Student: The target is Enterocin A Immunity, a protein from Lachnospiraceae. Its sequence: MLEEYIKDAIDDEMKDYLTTETYKQQGEEIEKLLYSLRSELTPDQVSTLNRLVNVLGQQHSDFASAAYLRGVVSGIALKNKTLGNKSE

The starting minibinder: MLRVLYYYDGFSFWVAVQDLDKNTSKYYRVSKAEPYDSDEFTEKKKEAIKLAKEKAKELGAEYKSDYPEN

This is the structural model for those sequences.
């Protein structure tokens, strides 16, 4: 239940980021490079490229999710300390 | 020898028809798919897999997957 709410929050925040001009321009450049490279590669090299893109994407996605959750936890802990919720 | 490839490139699902003797490929975008909408992404994945397998059958070609099917 809580995990689903956190995942939904990450998806909502990423949606806003995905609409930024910077992200869109980066995506367009990546697609152009992938298309250009595929036109020059052999079939087996294309499969290697596809796997590289997939593994990099999985690593980046996993890192982003972990960084978000760790940041939330750390920010809550920091706020509790600064708001005088100290046991001392 | 012809081979039909299914894959996702981070932006779209693709089907490629590869000629292994001529060392060439032709690429066909099936659908744009954002990775953050799990239901729509799953439906587009199923469609791309279906199209790739149908194309492979039509051509008498080997089917190859470069992206998880489940």
């Amino acid at each position: 239940m809580l995990e689903e709410y956190i995942k939904d929050a990450i998806d909502d925040e990423m949606k806003d980021y995905l609409t930024t001009e910077t992200y869109k321009q980066q995506g367009e450049e990546i697609e152009k490079l992938l298309y250009s490279l595929r036109s020059e590669l052999t079939p087996d090299q294309v499969s290697t490229l596809n796997r590289l893109v997939n593994v990099l994407g999985q690593q980046h996605s996993d890192f982003a999710s972990a960084a978000y959750l760790r940041g939330v936890v750390s920010g809550i802990a920091l706020k509790n300390k600064t708001l005088g919720n100290k046991s001392e | 020898m012809l081979r039909v490839l299914y894959y996702y490139d981070g932006f779209s699902f693709w089907v490629a028809v590869q000629d292994l003797d001529k060392n060439t490929s032709k690429y066909y975008r099936v659908s744009k798919a954002e990775p953050y909408d799990s239901d729509e992404f799953t439906e587009k994945k199923k469609e791309a897999i279906k199209l790739a397998k149908e194309k492979a059958k039509e051509l008498g070609a080997e089917y190859k997957s470069d992206y998880p099917e489940n």

Where does it sit?

Tutor: On a mostly helical surface that includes target E31, R38, P43, S47 and N50. Structures and binding outcomes here all come from computation, not laboratory measurement.

Student: Binder Q18, on strand 2, rests against target P43; binder E34, in a loop, has no steady contact. Does Q18Y with E34Y hold the target more firmly than the start?

Tutor: No, far less firmly, by prediction. No reliable placement emerges, so contacts cannot explain the loss.

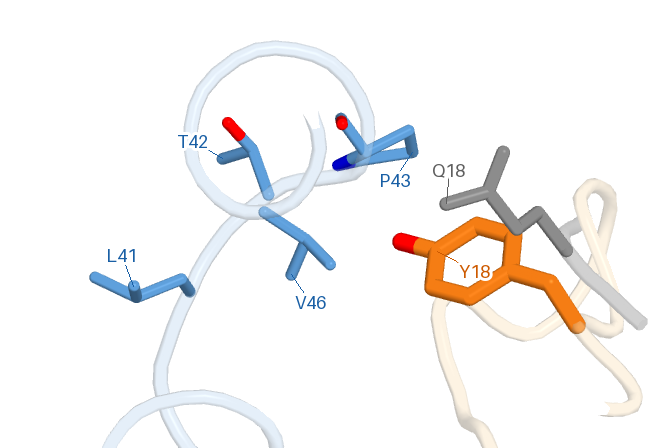
Q18Y near target P43 and V46, with the old side chain gray, the new one orange and target residues blue. In every panel, a dashed line is a polar contact in that particular model; a bond that most other predictions lack is treated as absent in the text.

Student: Binder N23 touches target T42, K64 hydrogen-bonds to target S47, and P68 grazes target N54. Would a variant with N23Q, K64H and P68H outcompete the running best?

Tutor: No, it is predicted to lose. Its position is uncertain, and no mutation can be singled out.

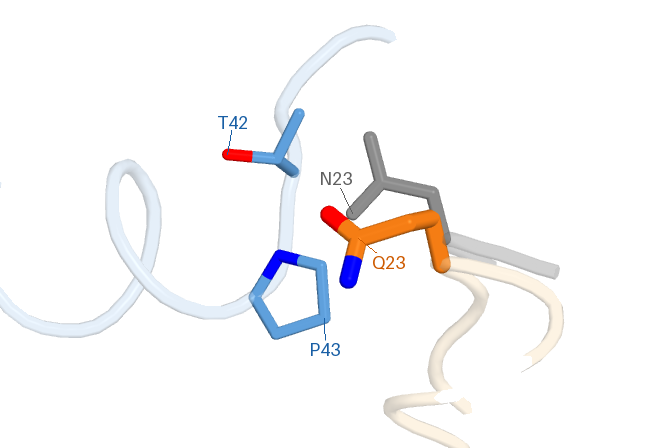
N23Q near target T42 and P43.

Student: Binder Y7 lies against target R38 and N50, hydrogen-bonding to R38; D66 hydrogen-bonds to target S47 and N50. Is Y7F with D66S likely to strengthen binding?

Tutor: No, the prediction is much weaker, with no settled arrangement. Serine may be too short to replace aspartate's bonds.

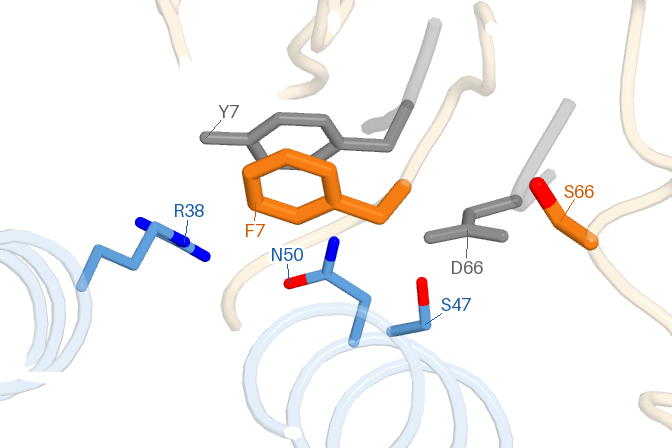
Y7F and D66S near target R38, S47 and N50.

Student: Binder Q18 contacts target P43, and loop residue Y67 meets target N54. Would Q18M with Y67P disrupt binding?

Tutor: Yes, severely, in the model, which cannot place the binder. Proline removes a ring and restricts the backbone, possibly distorting that loop.

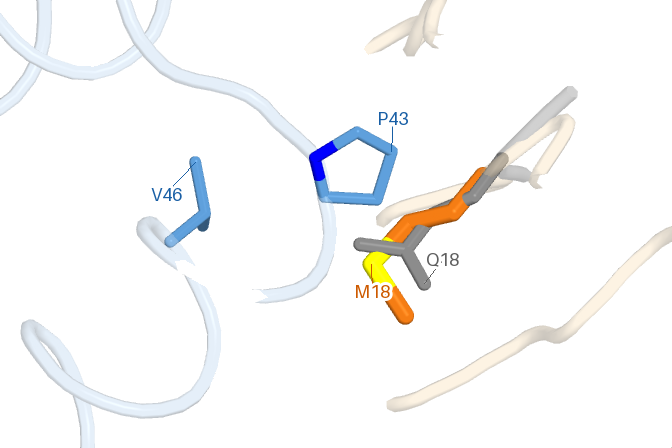
Q18M near target P43 and V46.

Student: Binder R3 and D9 form salt bridges with target D44 and R38 respectively. What is your estimate for R3K and D9E, plus Q18T beside target P43?

Tutor: Greatly weakened binding, by this estimate, and no dependable structure. Keeping the charges is not enough in this combination.

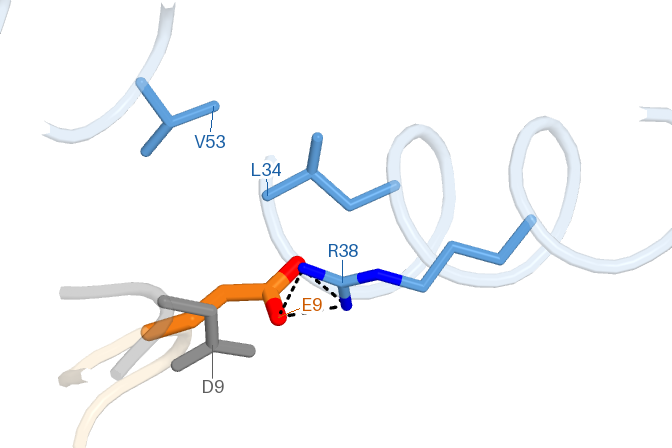
D9E near target L34, R38 and V53.

Student: Binder F11 covers target G27, I30 and E31; N23 meets target T42, and D66 bonds to target S47 and N50. Do F11E, N23V and D66Y tighten the hold?

Tutor: No, the predicted hold is far looser and the placement unclear. Glutamate might repel target E31, and tyrosine might disturb aspartate's bonding site.

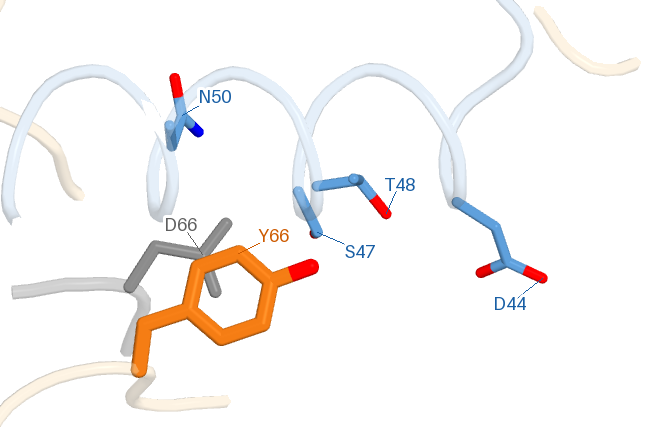
D66Y, overlaid on the earlier design's pose, near target S47 and N50.

Student: Binder Y27, on strand 3, leans on target R38 and hydrogen-bonds to its backbone. Would Y27F, with F11K at the target's G27 patch, outcompete the running best?

Tutor: Yes, it is predicted to, and it becomes the running best. Binder F27 nestles against target R38 and V46, while binder K11 and E34 hydrogen-bond to target Y23. Dropping the hydroxyl may suit the greasy V46, though either mutation could be responsible.

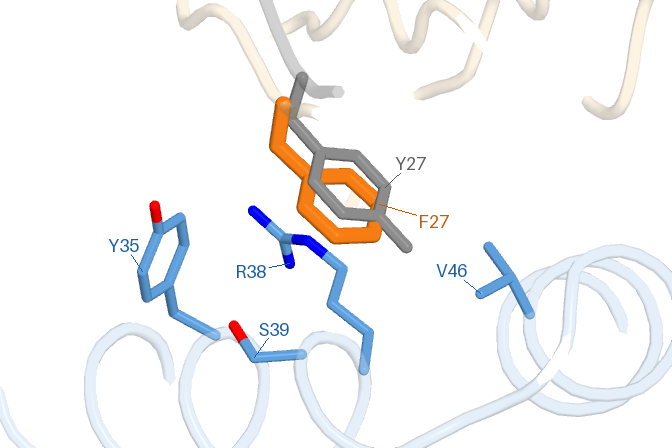
Y27F near target Y35, R38 and V46.

Student: Binder Q18 still touches target P43, and D66 target S47 and N50. Is Q18N with D66H likely to strengthen binding?

Tutor: No, computed binding drops sharply, without a credible pose. Both positions may need their original shapes.

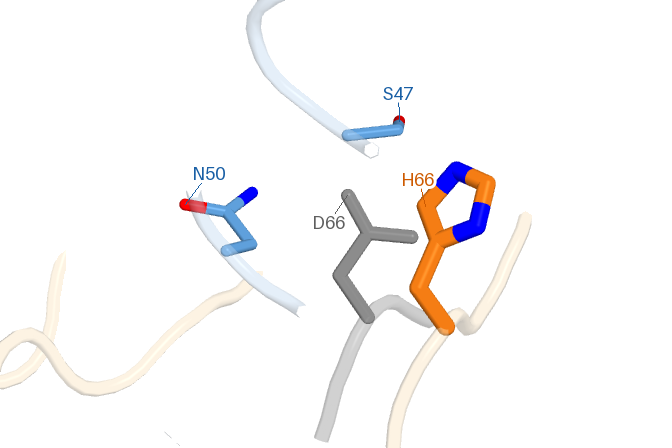
D66H, overlaid on the earlier design's pose, near target S47 and N50.

Student: Binder F27 sits against target R38 and V46, and Y67 against target N54. Would F27Q with Y67W disrupt binding?

Tutor: Yes, heavily, by prediction. Binder W67 still meets N54. Binder Q27 hydrogen-bonds to target S39 and the Y35 backbone but leaves V46. Perhaps those bonds cannot replace nonpolar packing, though tryptophan may also cost something.

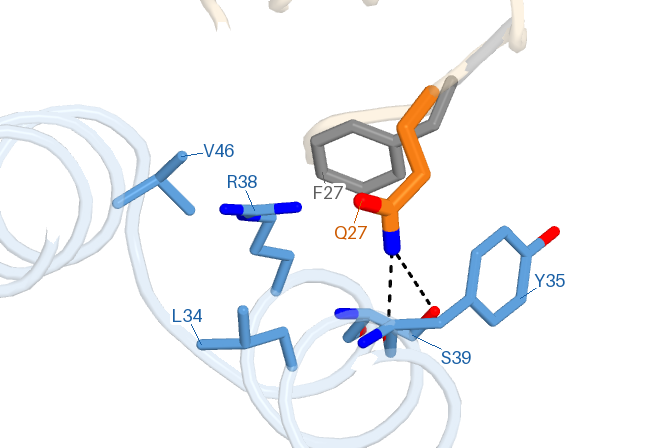
F27Q near target Y35, R38, S39 and V46.

Student: Binder Y7 contacts target R38 and N50, and G10 brushes target V53. Does Y7K with G10L strengthen, weaken or preserve binding?

Tutor: Weakens it greatly, by this estimate, leaving the placement unresolved. Lysine could repel R38, and leucine could strain a loop that needs glycine.

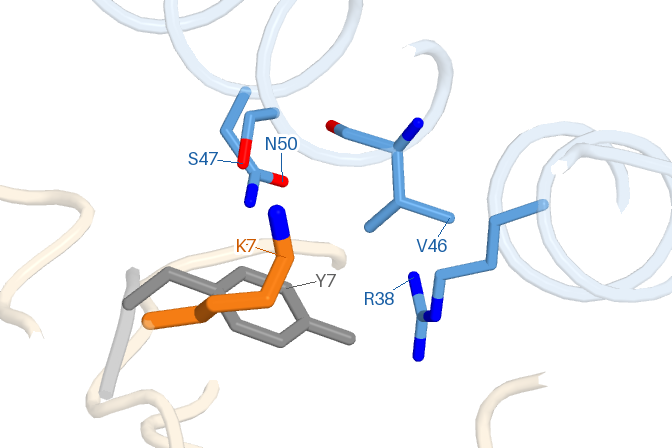
Y7K, overlaid on the earlier design's pose, near target R38 and N50.

Student: Binder K11 bonds to target Y23, and F27 contacts target R38 and V46. Is the target held more firmly with K11A and F27L?

Tutor: No, about as firmly, in the model, so the running best stays. Binder A11 only skims target E31, and L27 lies against target Y35 and R38. Binder Y7 and D9 lose their polar bonds to R38, suggesting those are dispensable here.

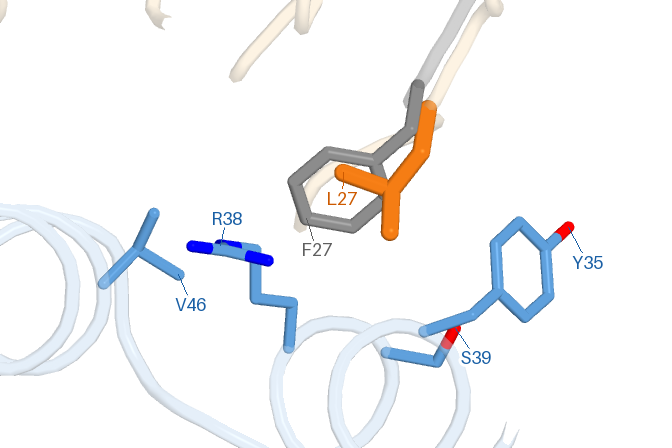
F27L near target Y35, R38 and V46.

Student: Binder L5 lightly touches target V46, S47 and N50, while W14 rests on target Y35 and R38. Would L5H with W14D outcompete the running best?

Tutor: No, it is expected to lose badly, with no trustworthy pose. Both strand positions turn polar, plausibly sacrificing nonpolar packing.

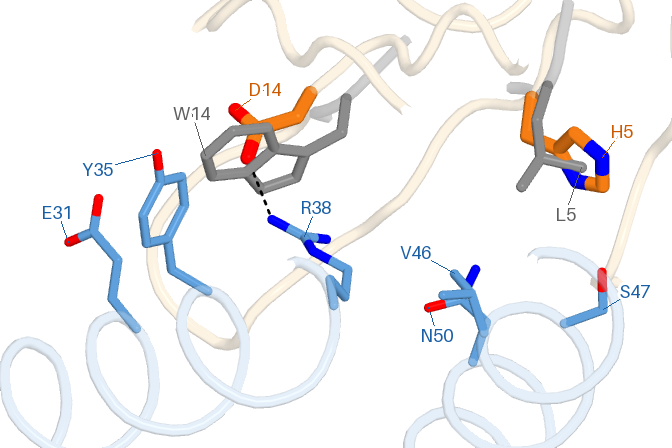
W14D and L5H near target Y35, R38, V46 and N50.

Student: Binder D9 pairs with target R38 and touches L34, but lies near the like-charged target E31. Is D9N, with L5F by target V46, likely to strengthen binding?

Tutor: No, the prediction is far weaker and the geometry uncertain. Phenylalanine might crowd the interface; asparagine's own effect is unknown.

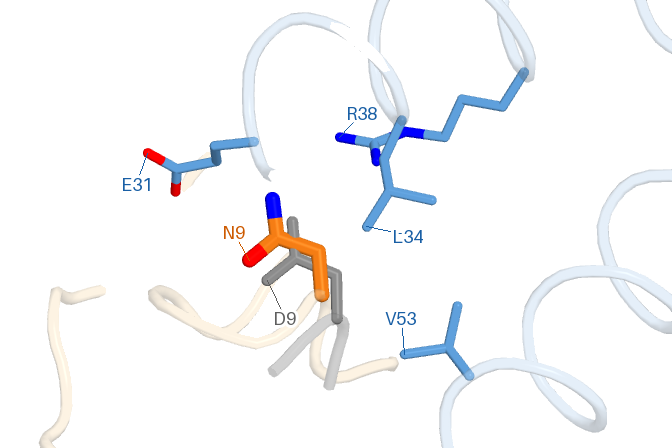
D9N, overlaid on the earlier design's pose, near target E31, L34 and R38.

Student: Binder T24 grazes target P43, K32 grazes target E31, and D66 bonds to target S47 and N50. Would T24V, K32E and D66T disrupt binding?

Tutor: Yes, modelled binding suffers greatly, with no clear docking. Every variant replacing D66 has lost, suggesting it matters, although it never changes alone.

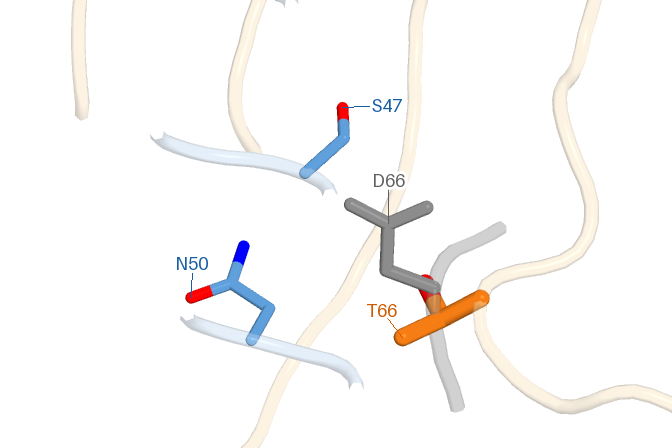
D66T near target S47 and N50.

Student: Binder Y7 and D9 bond to target R38, and K11 to target Y23. What is your estimate for Y7F, D9T and K11F?

Tutor: Stronger binding, by this estimate, making a new running best. Binder F7 keeps its packing on target R38 and N50, and the restored F11 covers target Y23, G27, I30 and E31. Binder T9 and the S12 backbone hydrogen-bond to E31, perhaps turning repulsion into attraction, though the credit is shared. Since Y7F is tolerated here, its earlier loss points toward D66S.

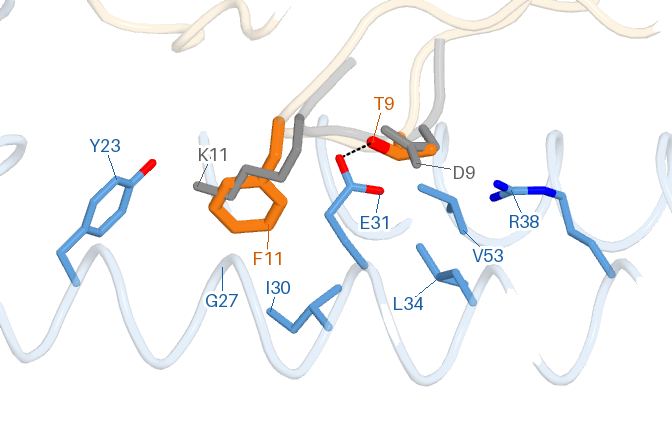
D9T and K11F near target Y23, I30, E31 and L34.

Student: Binder T9 bonds to target E31, F27 contacts target Y35, R38 and V46, and K64 bonds to target S47. Do T9D, F27Y and K64Y give a firmer hold?

Tutor: No, a less firm one is predicted. Binder D9 regains its salt bridge to R38, but positions 9 and 12 lose their E31 bonds. Binder Y27 bonds to R38's backbone while leaving Y35 and V46, and Y64 hardly reaches S47. Those lost contacts may outweigh the gains.

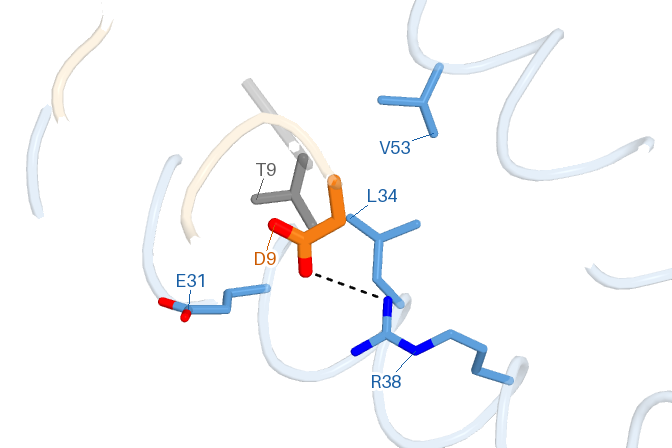
T9D near target E31, L34 and R38.

Student: Binder Y36 lies against target M14 and L18, and K64 bonds to target S47. Would Y36W with K64L outcompete the running best?

Tutor: Plausibly not; the predictions are evenly matched, so neither mutation is kept. Binder W36 retains L18, and L64 just brushes S47, suggesting lysine's bond is expendable.

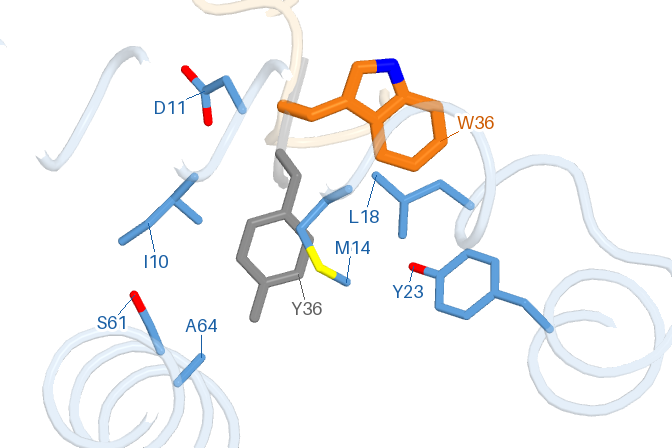
Y36W near target M14, L18 and Y23.

Student: Which design is best overall?

Tutor: The one carrying Y7F, D9T and Y27F, with F11 restored. It is predicted to bind far better than the start, with a confidently modelled interface.

Its sequence: MLRVLYFYTGFSFWVAVQDLDKNTSKFYRVSKAEPYDSDEFTEKKKEAIKLAKEKAKELGAEYKSDYPEN

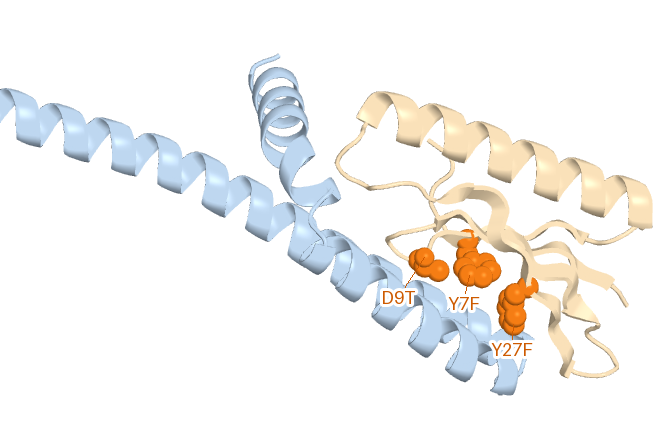
The final complex, with the target pale blue, the binder pale orange and side chains differing from the start as orange spheres.

Student: What does this target want from a binder?

Tutor: The predictions favor nonpolar packing around target R38, supplied by binder F7, W14 and F27, with F27 also reaching target V46. Near target E31, they favor a neutral hydrogen-bond donor, binder T9, supported by S12, R29's salt bridge and F11's ring. They also favor keeping binder D66 for target S47 and N50, Q18 against target P43, and Y67 against target N54.

Binder positions 11, 36 and 64 look more forgiving. Avoid added negative charge near target E31, charged replacements at binder 7 or 14, and glutamine at binder 27. Because mutations always come in groups, each preference remains an inference.